User: Which surface of Immunity protein 8 does this nanobody cover?

Target sequence: MEIIDFKTPEFILAEIPIKDGSFNDKRLWVYCPSALSLMEFVCGNDFEAVPINFFTKKEYINTDGVAEEWGIAFTQNNCEATEVDEQALVERAWKFFKSYLEWEDRHIDEERVSKMN

Starting nanobody: QVQLQESGGGLVQAGGSLRLSCKASGIDFSYAFTTWYRQAPGKERELVALIIFMDITDTVDSVKGRFTISRDNVQNTVYLEMNNLKPEDTAVYYCNARDRETSENYWGQGTQVTVSS

Folding the sequences together gives this model.
């Protein structure tokens, strides 16, 4: 018997369209299946337009050396019900989200270098 | 004015099935995060099932394989299909919706499910 390897990712990142059908690249959601919890990541330029009850704020330094601030808030927090450590979850979610930002920056840098050649 | 109305509860024998409905007006479930909760007498409200994105649903372990959450965008209704019901599933079941853009939470008044042995 083979084990069917349907790996559930620790985190699922989603860009969700707003009512006009566009995407807000400064407001993203990260779902954690093991915690049944949904977190919201908001770029600092948009803090005033979103819920003000951020769990924490983090700094990301992009490849151009520019600092970006990101707020993390729970849209749905079921950490107690799933017996997940809230602070530890947020730290792992930040590492995951930062990896996405690093990937995105690398893609932009690769396009820039290609056009220069 | 947002309103959520649950229906479909009732008395059922152990091993039986019920389908709960949560019909919304004033909010479009296509742009909301939706969750079913339940509360037994003398206990705290507990998570049952959630829809995060159009294709991603999840349930707590105690109902996994027995309960299914789904959404009908035409009827603007969220369902909880409950199979193989047990006396411990006896509770008032509540529908919750959180508007994705405003972050406002809305609750229905609940529907009673009673499972006799």
């Amino acid at each position: 018997m083979e084990i069917i390897d349907f790996k559930t990712p620790e985190f699922i990142l989603a860009e969700i369209p707003i009512k006009d059908g566009s995407f807000n690249d400064k407001r993203l959601w990260v779902y954690c299946p093991s915690a049944l919890s949904l977190m919201e990541f908001v770029c600092g330029n948009d803090f005033e337009a979103v819920p003000i009850n951020f769990f924490t704020k983090k700094e990301y330094i992009n490849t151009d050396g520019v600092a970006e601030e990101w707020g993390i808030a729970f849209t749905q927090n079921n950490c107690e019900a799933t017996e997940v450590d809230e602070q530890a979850l947020v730290e792992r979610a930040w590492k995951f989200f930062k990896s996405y930002l690093e990937w995105e920056d690398r893609h932009i840098d690769e396009e820039r270098v290609s056009k220069m050649n | 004015q947002v309103q959520l109305q649950e229906s479909g509860g009732g008395l059922v024998q152990a091993g039986g099935s019920l389908r709960l409905s949560c019909k919304a007006s004033g909010i479009d479930f296509s742009y909301a995060f939706t969750t079913w909760y339940r509360q037994a007498p003398g206990k705290e409200r507990e998570l049952v099932a959630l829809i995060i994105f159009m294709d991603i649903t999840d349930t707590v372990d105690s109902v996994k394989g027995r309960f299914t959450i789904s959404r009908d965008n035409v009827q603007n209704t969220v369902y909880l299909e409950m199979n193989n019901l047990k006396p411990e599933d006896t509770a008032v079941y509540y529908c919750n919706a959180r508007d994705r853009e405003t972050s406002e939470n809305y609750w229905g008044q609940g529907t009673q499910v009673t499972v006799s042995s």

Expert: It covers a face of strands bearing the target's Ile16, Trp29, Tyr31, Leu38 and Thr75, plus neighbouring loops. Numbering is sequential along each chain, without antibody conventions. All structures and binding effects here are model predictions, not experimental findings. Each trial mutates the baseline, the best binder so far.

User: Before I order I56L, D58V and R98H, do they hurt binding?

Expert: Yes, predicted binding suffers badly. In the baseline, CDR2's Ile56 touches target Ile12, Asp58 hydrogen-bonds to target Tyr31, and CDR3's Arg98 rests on target Thr75. Valine cannot keep that bond, but the variant has no reliable placement, so the cause is uncertain.

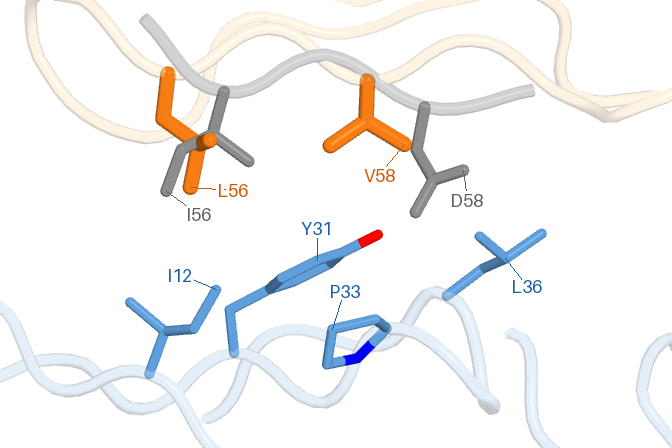
D58V and I56L near target Ile12, Tyr31 and Leu36, with old side chains gray, new ones orange and target residues blue. These views use one predicted model apiece and draw its polar contacts as dashes; the discussion ignores those that don't recur across predictions.

User: How would binding shift with D58E and S103T?

Expert: It would likely weaken sharply. Binder Asp58 and Ser103 hydrogen-bond to target Tyr31 and Arg27, respectively. A longer acid and an added methyl might upset that geometry, though no dependable complex emerges to check.

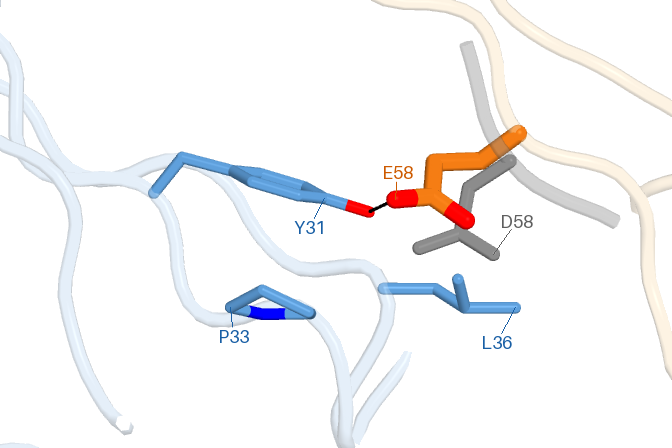
D58E beside target Tyr31, Pro33 and Leu36.

User: After R100Y and S103H, how well does it bind?

Expert: Probably better than before. In CDR3, Tyr100 keeps arginine's contact with target Ile16 and backbone bond to Arg27, while reaching Trp29 and Leu38, hydrophobic partners that suit a ring. His103 trades serine's bond to target Arg27 for one to Glu40 and lies against target Ile52 and Thr75. Either mutation could drive the gain, and both enter the baseline.

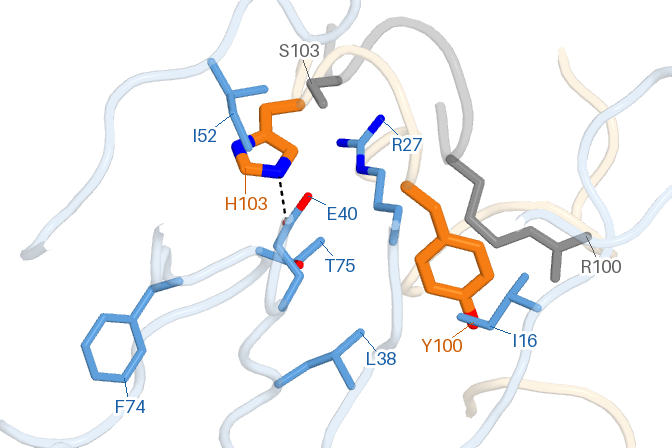
R100Y and S103H among target Ile16, Leu38, Glu40 and Thr75.

User: Is binding impaired by L50T, D58F and R98K?

Expert: Yes, severely, by prediction, with no trustworthy docking. Binder Leu50 and Asp58 contact target Tyr31 and Leu36, while Arg98 bonds to target Thr75's backbone and Gln76. Threonine offers less hydrophobic surface, phenylalanine no side-chain hydrogen bond and lysine fewer donors, but their effects cannot be separated.

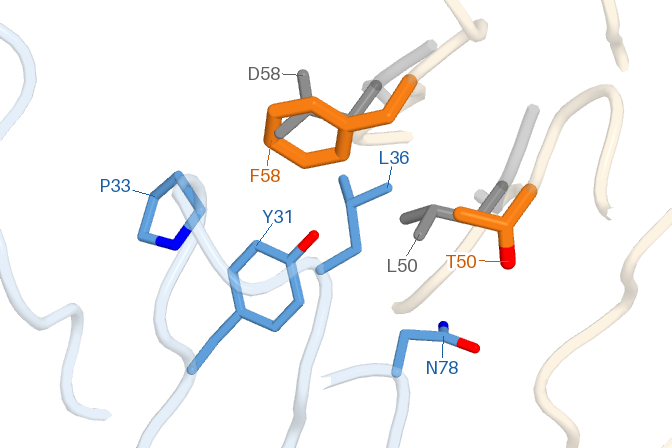
D58F and L50T near target Tyr31 and Leu36.

User: Before I order F53Y and H103G, do they hurt binding?

Expert: Yes, binding is predicted to suffer. CDR2's Phe53 nestles among target Ala14, Ile16, Trp29 and Leu38; tyrosine shifts to Ile16 and Pro17, perhaps because its hydroxyl suits that greasy patch poorly. Gly103 also forfeits histidine's packing and bond to target Glu40.

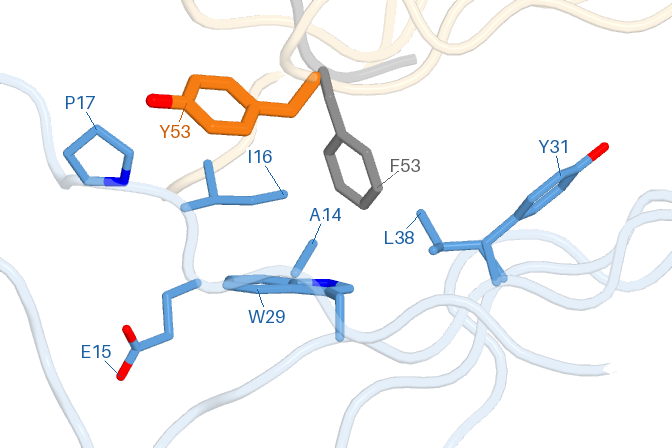
F53Y near target Ala14, Ile16, Pro17 and Trp29.

User: How would binding shift with F33L and I52N?

Expert: It would likely fall steeply, leaving no credible pose. CDR1's Phe33 meets target Leu38 and Gln76, and CDR2's Ile52 meets target Tyr31. The smaller leucine and polar asparagine may erode that packing.

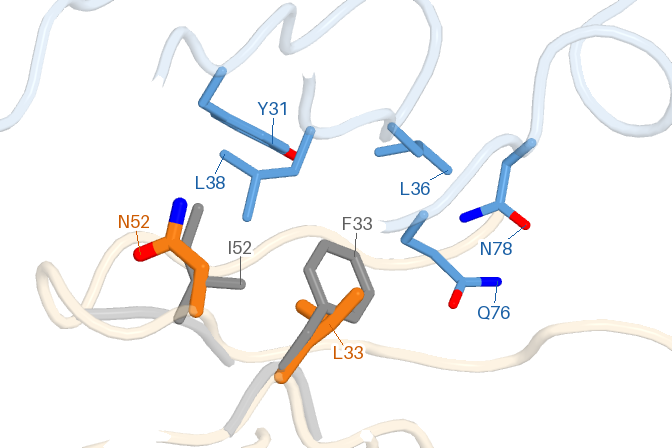
F33L and I52N, laid onto the baseline's pose, near target Tyr31, Leu38 and Gln76.

User: After F53W and H103M, how well does it bind?

Expert: Probably far less well. Binder Trp53 keeps phenylalanine's partners and adds target Tyr31, but Met103 retains only target Thr75, losing the Glu40 bond. Binder Tyr100 also leaves target Leu38. The extra ring surface apparently cannot offset these losses.

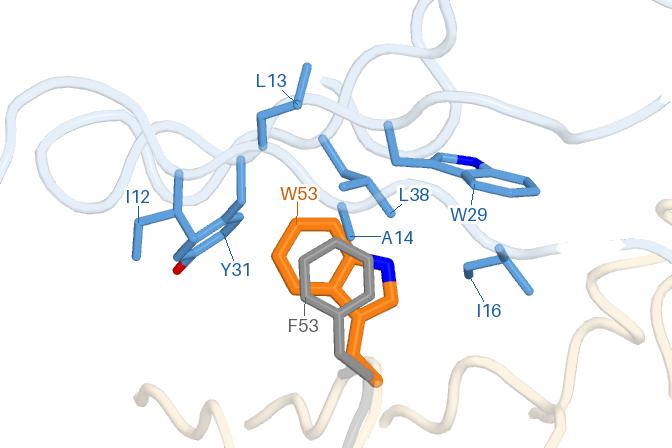
F53W among target Ile16, Trp29, Tyr31 and Leu38.

User: Is binding impaired by M54G and N105Q?

Expert: Not at all; it is predicted to improve, and both join the baseline. Neither CDR2's position 54 nor CDR3's 105 steadily touches the target, before or after, and binder Tyr37 loses a hydrogen bond to target Gln76. The contacts don't explain this gain.

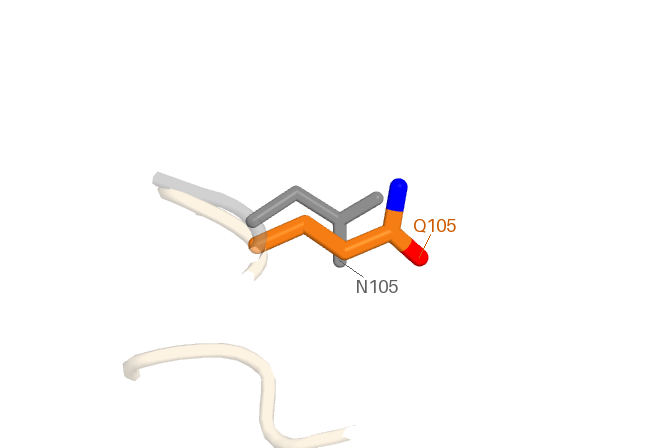
N105Q, with no target residue close enough to draw.

User: Before I order F33Y, R98K and Y100D, do they hurt binding?

Expert: Yes, heavily, in the model. Binder Tyr33 and Lys98 both lose their predecessors' contact with target Gln76. Asp100 only grazes target Ile16 and Trp29, where tyrosine sits snugly. A short, charged side chain seems ill suited to that hydrophobic surface.

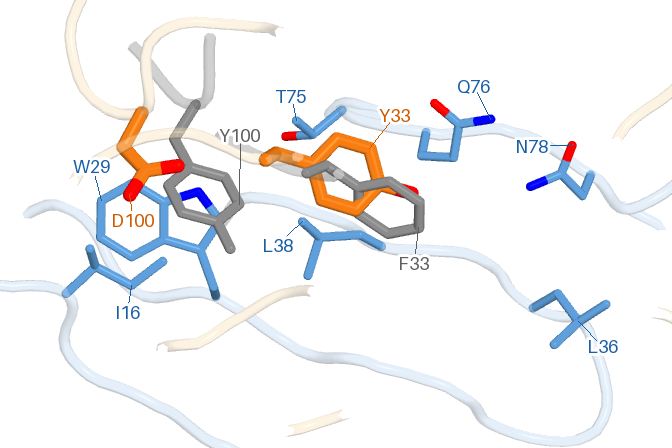
Y100D and F33Y near target Ile16, Trp29, Leu38 and Gln76.

User: How would binding shift with F33N and H103Y?

Expert: It would likely weaken. Binder Tyr103 keeps the bond to target Glu40 and adds one to Arg27. However, Asn33 merely brushes target Trp29 and Leu38, giving up phenylalanine's packing on Leu38 and Gln76. That loss plausibly outweighs tyrosine's new contacts.

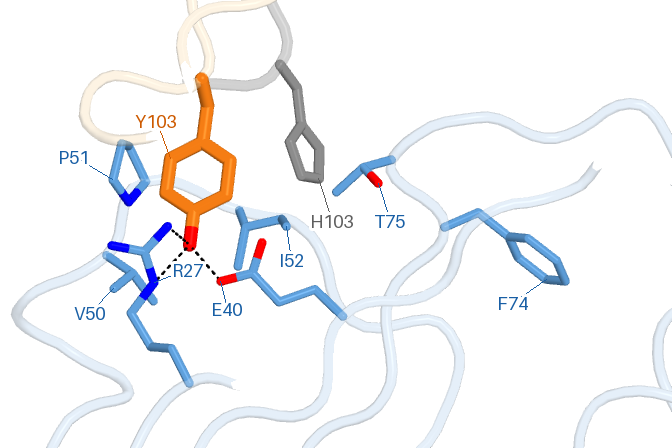
H103Y near target Arg27, Glu40, Ile52 and Thr75.

User: After D58R and Y100W, how well does it bind?

Expert: Probably much less well. Binder Arg58 stays against target Leu36 but loses aspartate's bond to Tyr31. Trp100 keeps only target Ile16, leaving Trp29, Leu38 and the backbone bond to Arg27. The larger ring may not fit tyrosine's niche.

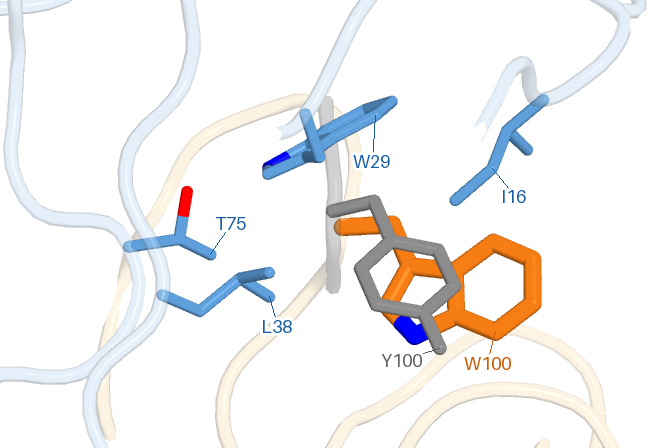
Y100W near target Ile16, Trp29 and Leu38.

User: Is binding impaired by L50V, D58W and R98V?

Expert: No, the prediction has it enhanced, so all three are carried forward. Binder Val50 withdraws from target Tyr31 and Leu36, and Trp58 lies on Leu36 without aspartate's bond to Tyr31. Val98 replaces arginine's hydrogen bonds with packing against target Thr75. Meanwhile, binder Phe33 gains target Tyr31 and Leu36, and His103 bonds to target Phe74's backbone. Joint repacking may compensate for the lost bonds, which evidently are dispensable here.

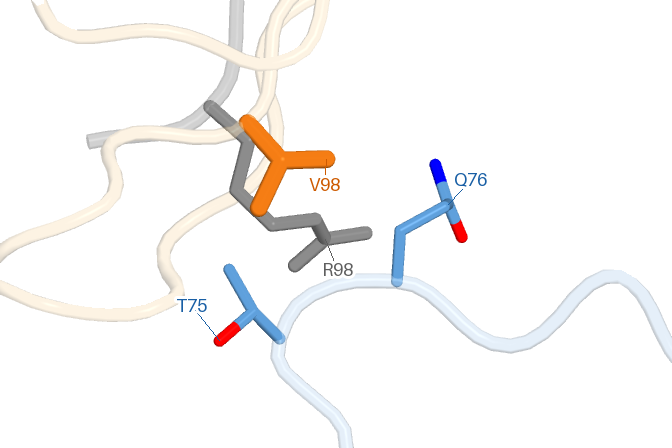
R98V beside target Thr75 and Gln76.

User: Before I order Y31F, W58N and H103T, do they hurt binding?

Expert: Yes, predicted binding suffers greatly. CDR1's Phe31 preserves contact with target Ile16 and Lys19, and binder Asn58 touches target Leu36 while bonding to Tyr31. Thr103, though, keeps only target Ile52, losing histidine's bonds to Glu40, Phe74 and Thr75. That is the likeliest cause, although it isn't isolated.

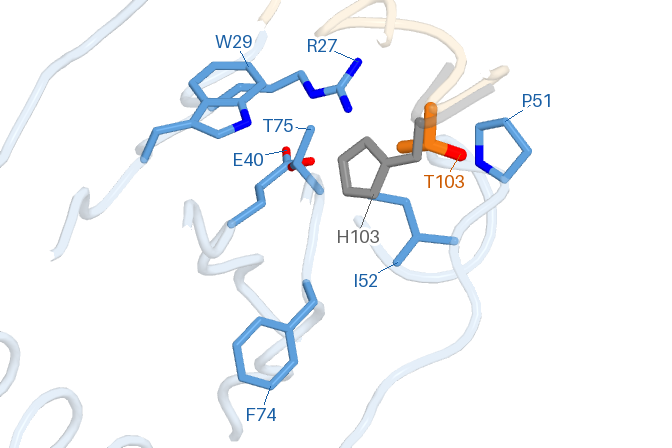
H103T near target Glu40, Ile52, Phe74 and Thr75.

User: How would binding shift with D28T, V98Y and Y100F?

Expert: It would likely drop sharply, with no settled pose. CDR1's Asp28 hardly reaches target Lys19. In CDR3, tyrosine at 98 may crowd target Thr75, while Phe100 removes the hydroxyl from the ring facing target Trp29 and Leu38.

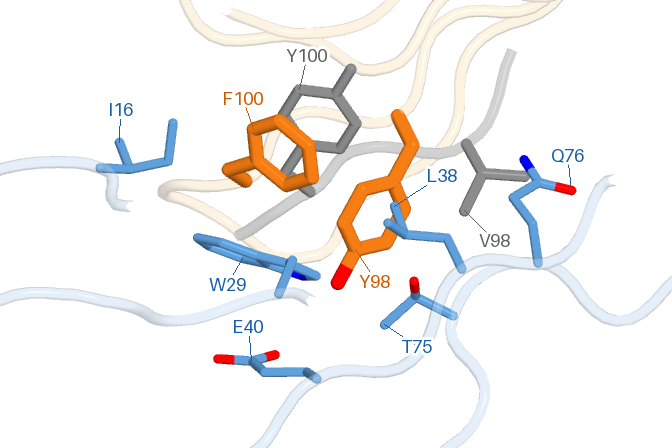
Y100F and V98Y near target Trp29, Leu38 and Thr75.

User: After I52F, V98L and Y100F, how well does it bind?

Expert: Probably far less well, and its placement is unresolved. The mutations enlarge binder side chains facing target Tyr31 and Thr75, so crowding is possible, as is a cost from the missing hydroxyl at 100.

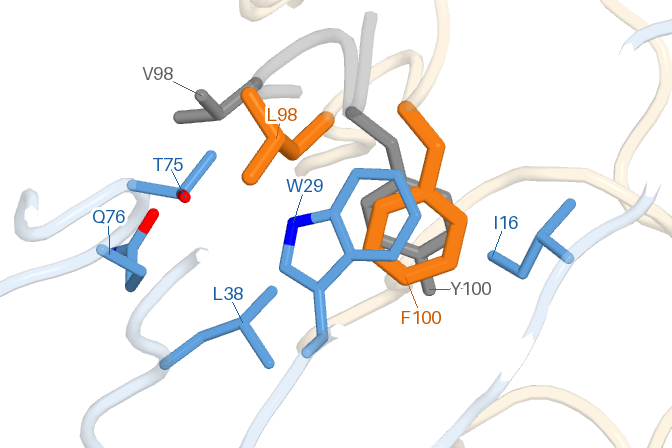
Y100F and V98L near target Ile16, Trp29 and Thr75.

User: Is binding impaired by Y31E, D99T and Y100F?

Expert: Yes, strongly, by prediction, with no convincing complex. Glutamate replaces the binder ring touching target Ile16 and Lys19, while CDR3's Asp99 only skims target Thr75. The recurring Y100F looks suspect, but it never appears alone, and no baseline contact explains a need for the hydroxyl.

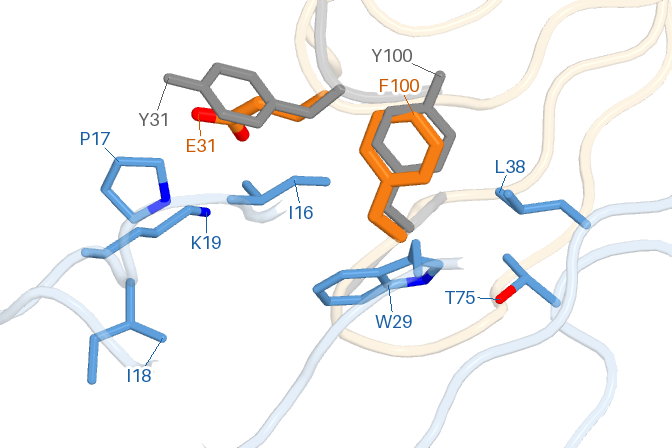
Y100F and Y31E near target Ile16, Lys19 and Trp29.

User: Before I order F33M, V98E and H103L, do they hurt binding?

Expert: Yes, a large loss is expected, with no reliable docking. Binder Phe33's ring spans target Tyr31, Leu36, Leu38 and Gln76, which methionine may cover poorly. Glu98 puts a charge where valine meets target Thr75, and Leu103 cannot reproduce histidine's hydrogen bonding.

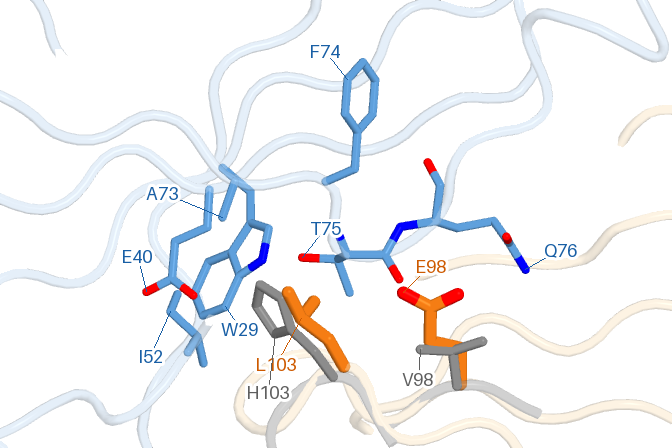
H103L and V98E, laid onto the baseline's pose, near target Glu40, Phe74 and Thr75.

User: How would binding shift with F53A and E101Q?

Expert: It would likely weaken greatly, leaving the pose undetermined. CDR3's Glu101 touches target Ile18 and sits near Asp20, so glutamine could ease charge repulsion. But Ala53 removes the ring covering target Ala14, Ile16 and Tyr31, which may matter more.

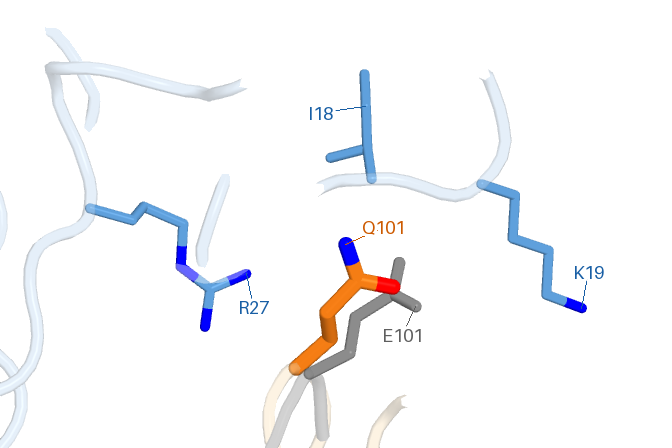
E101Q near target Ile18, Lys19 and Arg27.

User: After V98R and H103S, how well does it bind?

Expert: Probably much less well, with no dependable placement. Both restore starting residues, but in changed surroundings. Arginine replaces valine against target Thr75, and serine is probably too short to maintain histidine's bonds to target Glu40, Phe74 and Thr75.

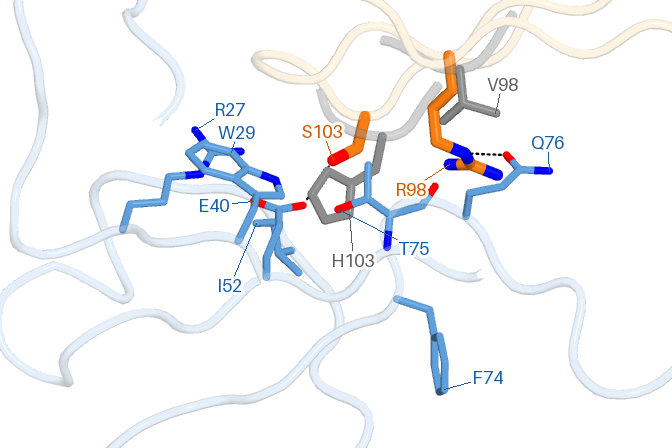
H103S and V98R near target Glu40, Thr75 and Gln76.

User: Which design comes out best?

Expert: The one carrying L50V, M54G, D58W, R98V, R100Y, S103H and N105Q. It is predicted to bind far better than the start, with a confidently modelled interface.

Final nanobody: QVQLQESGGGLVQAGGSLRLSCKASGIDFSYAFTTWYRQAPGKERELVAVIIFGDITWTVDSVKGRFTISRDNVQNTVYLEMNNLKPEDTAVYYCNAVDYETHEQYWGQGTQVTVSS

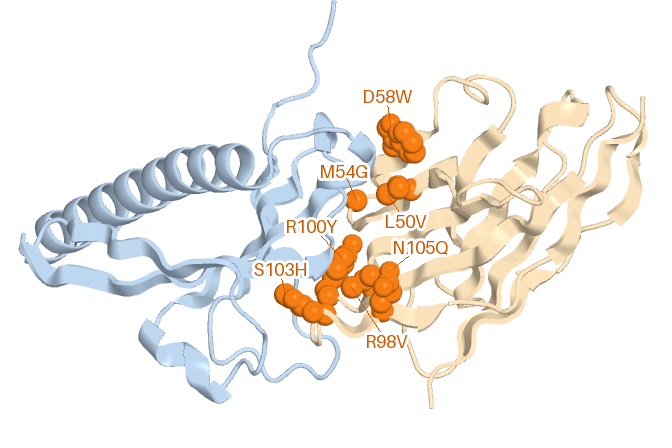
The final complex, target pale blue and binder pale orange, with side chains that differ from the start as orange spheres.

User: What does this target want from a binder?

Expert: The predictions favor aromatic cover for its hydrophobic strands: binder Phe33 over target Tyr31, Leu36 and Leu38, Phe53 over Ala14 and Ile16, and Tyr100 over Ile16, Trp29 and Leu38. At binder position 103, they favor histidine, which both packs and hydrogen-bonds around target Glu40, Phe74 and Thr75. Binder Tyr31 and Ile52 add packing, and Trp58 and Val98 suit target Leu36 and Thr75 when accompanied by Val50.

They argue against small polar residues at 33 and 100, trimming 53, and giving up the bond from 103 to target Glu40. Even similar rings at 53 and 100 appear only in poorer variants. Because every trial combines mutations, these preferences are inferences, best supported in the combinations shown.